Researcher: The target is a bacterial sulfur-relay protein, tRNA 2-thiouridine synthesizing protein D, and the binder is a nanobody.

Target: MHITIQLNVPPYTNEDVDTAIHLAETLLKKGHKVSIFLFADSVLATNKLVKPMRADRNLPSKLQELSNNGAEIHICGLCAQYRGITEDMKIDNSVFSGLPEMASLIYNSDRYINLMP

Starting nanobody: EVQLVESGGGLVQAGDSLRLSCTASGRTLFIYAMAWFRQAPGKEREFVSVIRLSDGSTDYADSVRGRFSISADSAKNTVYLQMNSLKPEDTAVYYCAVLVVESSRDLRKAENWWHWGQGTQVTVSS

The two are predicted to dock like this:
């Protein structure tokens, strides 16, 4: 199946990104196709220049690992722009996307999971 | 879900031409790219050609460059593969694939495409 997980809340103070990473890891291991769409403040998790002191809180590295394992990472481009996140700052193997891509993922995914606080 | 229907395959002789078509239908709101792959018996699915609908850019496998031409009619969500100067080594099942969102991955690799047609047989006799 193709499963899309949408994130909306800021990382590090909320655990939604951590939850999405765990879910995506499990789905990939089961052979599913996984997309992650980071919207609003959640885009802060994609800035690879952030170096958390704790290794288990290195969310950009964990998202990068998911992408390396086949997950498609979509980052709201406008959301990133308003937060000063540029192409050079985002994790590799990810794309800046917008509402047309979100609508396509909602329409075409077998499951669309929107993690709300 | 996107549905892909290929047509145009058949049996031809070396040197002949064929035109394949593939229509993406169903409930998709956006098509980013369409591609052709092929699979000969006992071999892995290999890249043939891709077209990005956003800007019309194309790419081809070296083995078909100059002989095959990919085009699209975005109003019909249809991609075409014009195959000229066919050779026996072009014999394969030809698969259409579609991307419904932009991808950062290498589009020449079959593993980076998630939506596939059922394929159409092309057989080129010597």
């Amino acid at each position: 199946m193709h499963i899309t997980i949408q994130l909306n809340v800021p990382p590090y103070t909320n655990e939604d990104v951590d939850t999405a990473i765990h879910l995506a890891e499990t789905l990939l291991k089961k052979g599913h196709k996984v997309s992650i769409f980071l919207f609003a403040d959640s885009v802060l998790a994609t800035n690879k220049l952030v170096k958390p002191m704790r290794a288990d809180r290195n969310l950009p590295s964990k998202l990068q690992e998911l992408s390396n394992n086949g997950a498609e990472i979509h980052i709201c481009g406008l959301c990133a722009q308003y937060r000063g996140i540029t192409e050079d700052m985002k994790i590799d193997n990810s794309v800046f996307s917008g509402l047309p891509e979100m609508a396509s993922l909602i329409y075409n995914s077998d499951r669309y999971i929107n993690l709300m606080p | 879900e996107v549905q892909l229907v290929e047509s145009g395959g058949g049996l031809v002789q070396a040197g002949d031409s064929l035109r394949l078509s593939c229509t993406a239908s169903g409930r998709t709101l956006f098509i980013y790219a369409m591609a052709w792959f092929r699979q000969a018996p006992g071999k892995e699915r290999e890249f043939v050609s891709v077209i990005r609908l956003s800007d019309g850019s194309t790419d081809y496998a070296d083995s078909v460059r100059g002989r095959f031409s990919i085009s699209a009619d975005s109003a019909k969500n249809t991609v075409y593969l014009q195959m000229n100067s066919l050779k026996p080594e072009d014999t394969a099942v030809y698969y259409c694939a579609v991307l419904v969102v932009e991808s950062s991955r290498d589009l020449r690799k079959a593993e980076n495409w998630w939506h596939w047609g059922q394929g159409t047989q092309v057989t080129v006799s010597s």

Where is the site?

Modeller: It spans helices and strands, from the target's Tyr107 and Asn108 across to Glu72 and Lys33, and is met mainly by the nanobody's CDR1 and CDR3 loops. Numbering is sequential along each chain, with no antibody scheme. All structures and binding effects here are computed, not measured. Each variant is compared with the template, the best design so far.

Researcher: What effect is expected from changing the binder's Phe30 to Trp and Trp114 to Tyr?

Modeller: Much weaker predicted binding, so the template stays. Phe30 in CDR1 rests on the target's Ser104, and Trp114 in CDR3 on its His2, Lys33 and Glu72. The variant has no reliable pose, but tyrosine's smaller ring may cover that patch poorly.

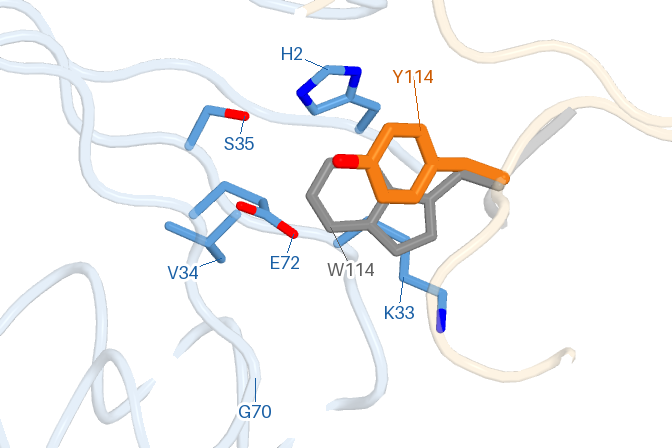
Trp114 to Tyr on the template's pose near target His2, Lys33 and Glu72, with the old side chain gray, the new orange and target residues blue. Throughout, dashed lines are the polar contacts of just the one model drawn; the description keeps to bonds found in a majority of the models.

Researcher: Does a variant with Glu102 to Arg and Ser104 to Ala, both in CDR3, retain less affinity?

Modeller: No, it is predicted to hold more, and becomes the template. Arg102 keeps the contact with target Val95 and reaches target Glu101, which binder Val101 stops touching. Ala104 gives up a backbone hydrogen bond to target Asn93 but lies against Asn93 and Ser94. A positive charge near Glu101 plausibly helps, though neither change is isolated.

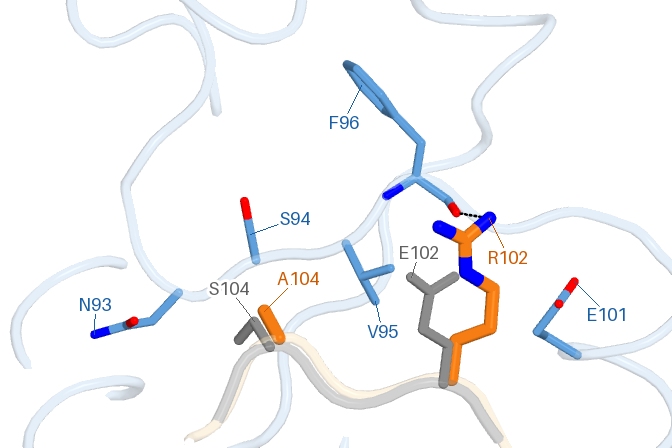
Glu102 to Arg and Ser104 to Ala beside target Asn93, Ser94, Val95 and Glu101.

Researcher: How would you describe the impact of Arg105 to His with Trp114 to Arg?

Modeller: Strongly negative, the predictions suggest. In the template, CDR3's Arg105 hydrogen-bonds to the target's Ser67 side chain and the Ser67 and Ala71 backbone, and forms a salt bridge with Glu72. No dependable pose emerges; histidine probably lacks the reach, and Arg114 puts a positive charge near target Lys33.

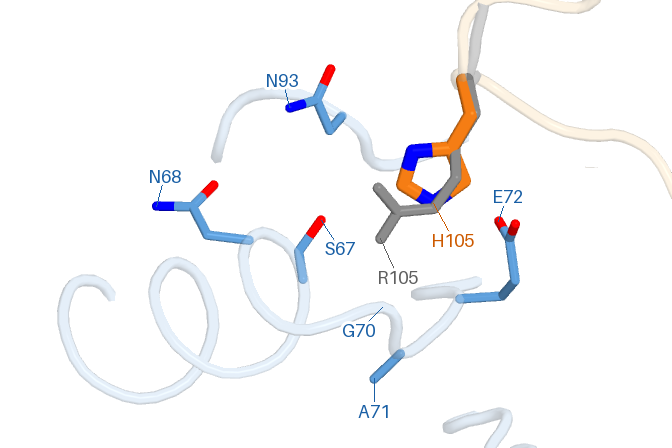
Arg105 to His on the template's pose near target Ser67, Ala71 and Glu72.

Researcher: Is Arg102 to Val with Trp114 to Val harmful or helpful?

Modeller: Very harmful, by prediction, with no convincing placement. Short valines would presumably neither reach target Glu101 from position 102 nor replace the broad ring at 114.

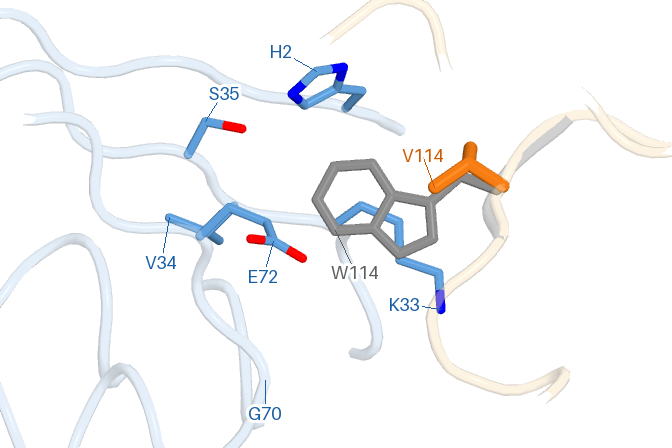
Trp114 to Val on the template's pose near target His2, Lys33 and Glu72.

Researcher: What does Val100 to Leu, in CDR3, do to affinity?

Modeller: It leaves predicted affinity about the same, so the template keeps valine. Both residues touch target Asn108 and hydrogen-bond through their backbone to target Ser104, a bond that needs no particular side chain.

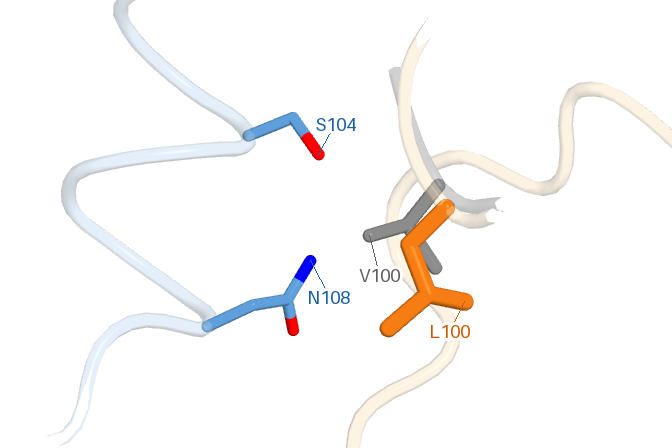
Val100 to Leu beside target Ser104 and Asn108.

Researcher: True or false: with Arg105 to Ser and Trp114 to Val, the nanobody no longer binds as well.

Modeller: True, it is modelled to bind far less well, and its pose is uncertain. Both changes shrink side chains that meet target Glu72, and serine seems too short to replace arginine's hydrogen bonds.

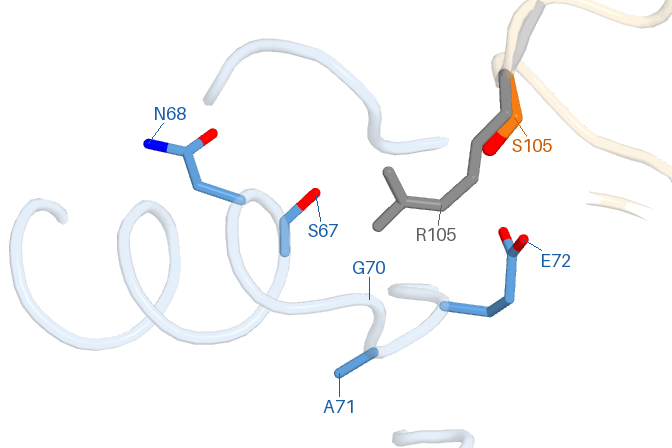
Arg105 to Ser on the template's pose near target Ser67, Ala71 and Glu72.

Researcher: What should I expect from Leu29 to Ile with Arg105 to Glu?

Modeller: Sharply diminished binding is expected, without a trustworthy pose. Leu29 in CDR1 lies against target Ala103 and Tyr107, and isoleucine stays hydrophobic. The likelier cause is glutamate, which would face the like charge of target Glu72 and cannot donate hydrogen bonds to backbone carbonyls.

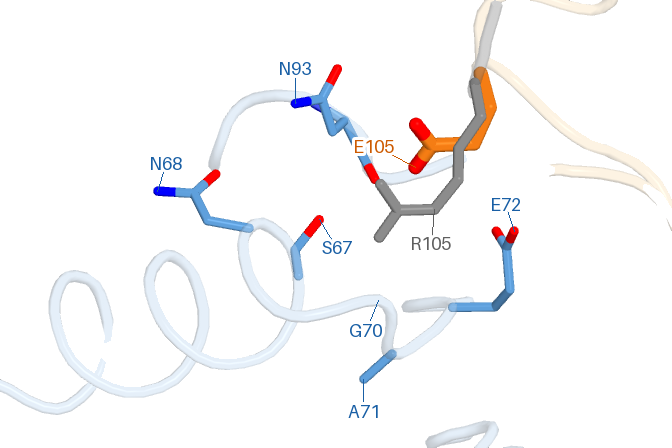
Arg105 to Glu on the template's pose near target Ser67, Ala71 and Glu72.

Researcher: Does the variant with Arg102 to Ser and Arg105 to Tyr keep less affinity?

Modeller: Yes, far less in the prediction, which cannot place it confidently. Positive charges disappear beside both Glu101 and Glu72 of the target, and either loss could matter.

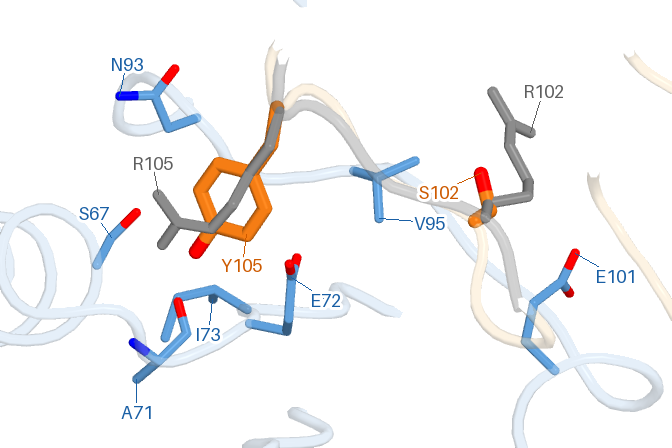
Arg102 to Ser and Arg105 to Tyr on the template's pose near target Glu72, Val95 and Glu101.

Researcher: What is the impact of Arg27 to Phe with Arg105 to Gln?

Modeller: Heavily negative, as computed, and no pose is credible. The template's Arg27, in CDR1, hydrogen-bonds to the backbone of target Tyr107 and leans on Tyr107 and Asn108. Phenylalanine's ring cannot donate such a bond, while glutamine at 105 offers donors but no charge for Glu72.

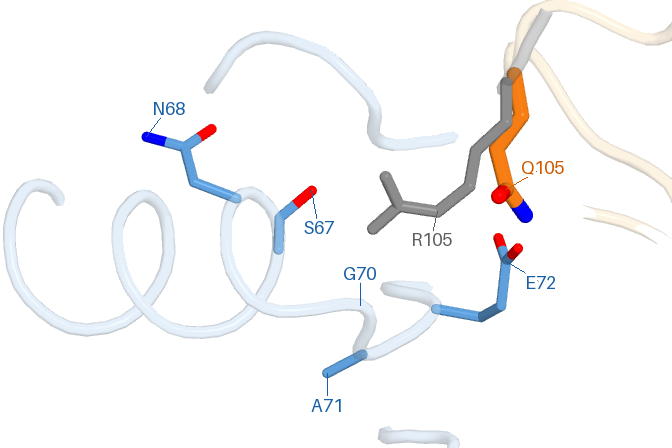
Arg105 to Gln on the template's pose near target Ser67, Ala71 and Glu72.

Researcher: Does Phe30 to Tyr help or harm?

Modeller: Neither, apparently: predicted binding is about level, and phenylalanine stays. It sits against target Pro100 and Ser104, whereas tyrosine only grazes Glu101 and Ser104. The contacts don't explain why the looser fit costs so little.

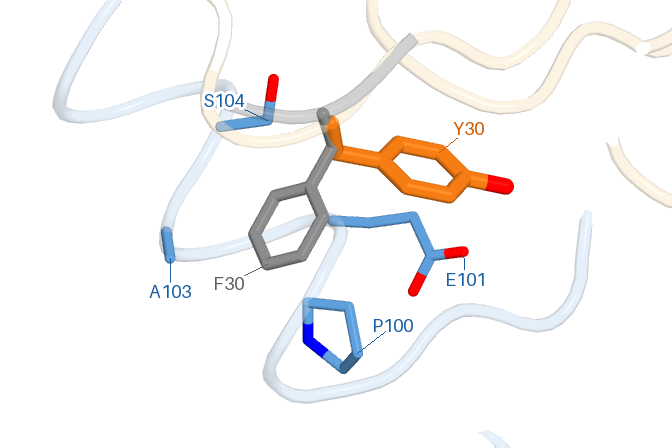
Phe30 to Tyr beside target Pro100, Glu101 and Ser104.

Researcher: What does Arg27 to Lys do to affinity?

Modeller: It raises predicted affinity, giving a new template. Lysine keeps the packing and backbone hydrogen bond with target Tyr107, but leaves Asn108. Its smaller tip may fit more comfortably, though the contacts show no clear reason for the gain.

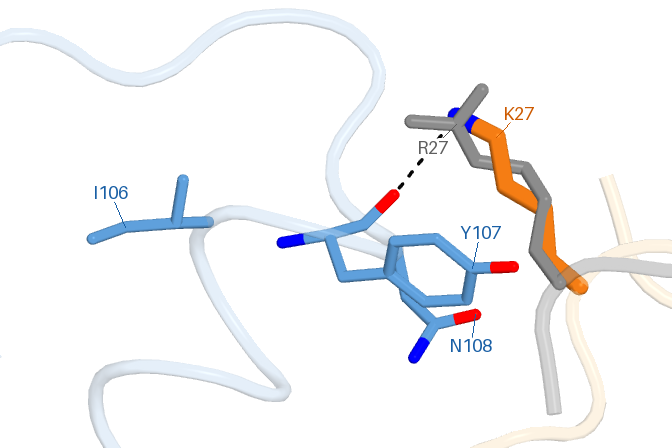
Arg27 to Lys beside target Tyr107 and Asn108.

Researcher: True or false: with Leu99 to Arg and Ser103 to Gly, both in CDR3, binding falls below the template's.

Modeller: False, it is predicted to bind better, and both changes carry forward. Leu99 has no steady contact, whereas Arg99 forms a salt bridge with target Glu72. Position 103 goes from brushing Glu72 to brushing target Val95. Binder Arg102 also gains a salt bridge with target Glu101, and binder Val101 now meets target Ser104. Charge pairing and a more flexible loop may both contribute.

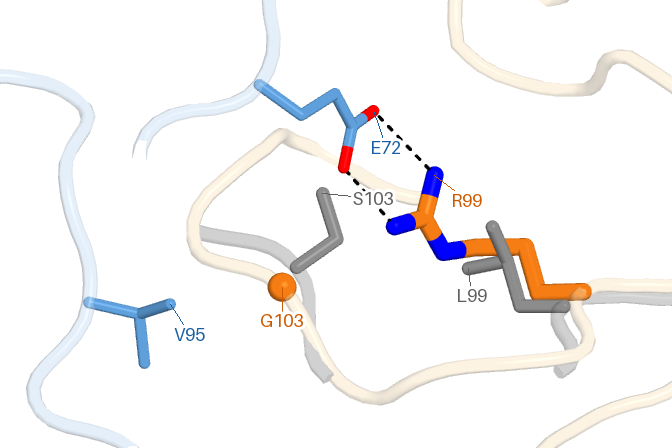
Leu99 to Arg and Ser103 to Gly beside target Glu72 and Val95.

Researcher: What is the expected effect of Lys27 to His with Arg102 to Ser?

Modeller: Binding is expected to drop steeply. His27 still touches target Tyr107 but loses the hydrogen bond. Ser102 merely skims target His74, giving up arginine's salt bridge to Glu101 and hydrogen bond to the Phe96 backbone. Binder Phe30 also leaves target Tyr107, and binder Val101 leaves target Ser104. Both replacements seem too short to hold their loops in place.

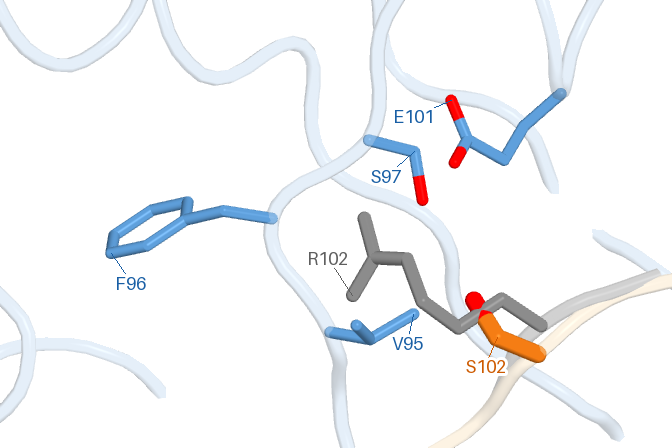
Arg102 to Ser beside target Val95, Phe96 and Glu101.

Researcher: Is less affinity retained with Lys27 to Arg and Gly103 to Leu?

Modeller: Yes, less is predicted, so the template stands. Arg27 touches target Tyr107, this time without the hydrogen bond. Leu103 presses on target Glu72, while binder Ala104 gains target Val95 and binder Val101 loses target Ser104. Leucine may shift the loop, but the earlier preference for lysine at 27 could also account for the drop.

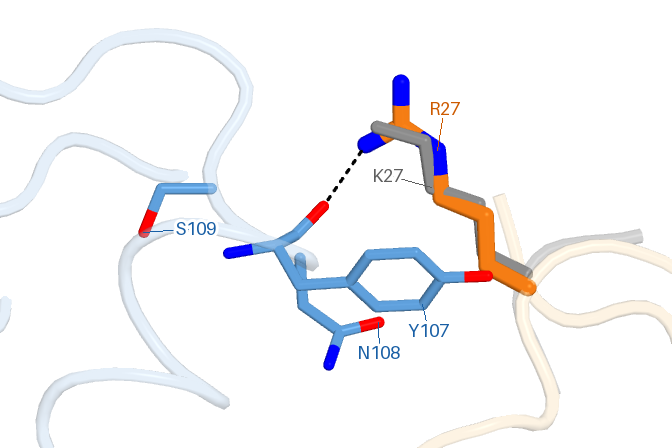
Lys27 to Arg beside target Tyr107 and Asn108.

Researcher: How would you describe the impact of Phe30 to Leu with Trp114 to Thr?

Modeller: Severely negative in the modelling, with no settled pose. The template's Phe30 now covers target Ala103, Ser104 and Tyr107, and Trp114 still covers His2, Lys33 and Glu72. Losing both rings probably strips packing from opposite ends of the site.

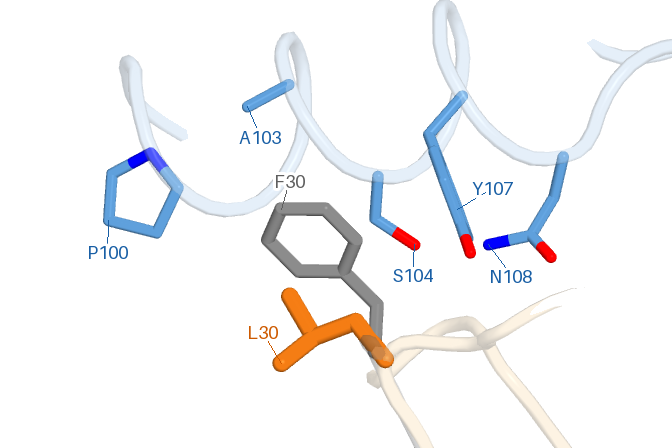
Phe30 to Leu on the template's pose near target Ala103, Ser104 and Tyr107.

Researcher: Which design is best overall?

Modeller: The one carrying Arg27 to Lys, Leu99 to Arg, Glu102 to Arg, Ser103 to Gly and Ser104 to Ala. It is predicted to bind far better than the start, with moderate confidence in its interface.

Final nanobody: EVQLVESGGGLVQAGDSLRLSCTASGKTLFIYAMAWFRQAPGKEREFVSVIRLSDGSTDYADSVRGRFSISADSAKNTVYLQMNSLKPEDTAVYYCAVRVVRGARDLRKAENWWHWGQGTQVTVSS

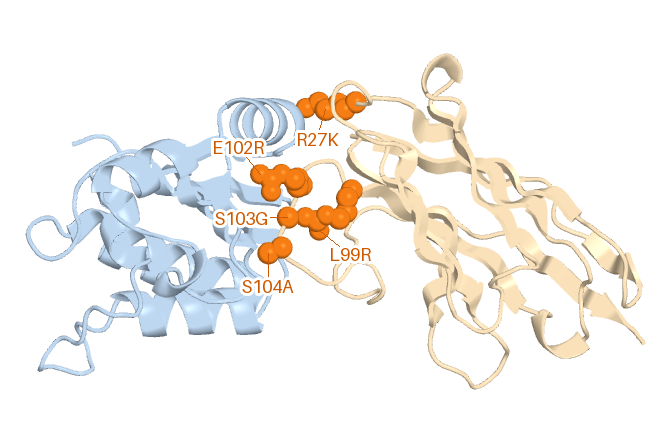
The final complex, target pale blue and binder pale orange, with side chains that differ from the start as orange spheres.

Researcher: What does this target want from a binder?

Modeller: The predictions favor long, positive side chains: Arg99 for the target's Glu72, Arg102 for its Glu101 and Phe96 backbone, Arg105 for its Ser67 and Ala71, and Lys27 for its Tyr107 backbone. They also favor Trp114 over the His2 and Lys33 patch, and phenylalanine or tyrosine at binder position 30. Binder Leu29, Val100 and Val101 pack along the target helix, with leucine tolerated at 100, and the best design keeps small residues at 103 and 104.

Avoid replacing Arg105 or Trp114, or shortening Arg102, since every such variant is predicted to bind far worse. Those changes always come paired with another, however, so their individual weight remains an inference.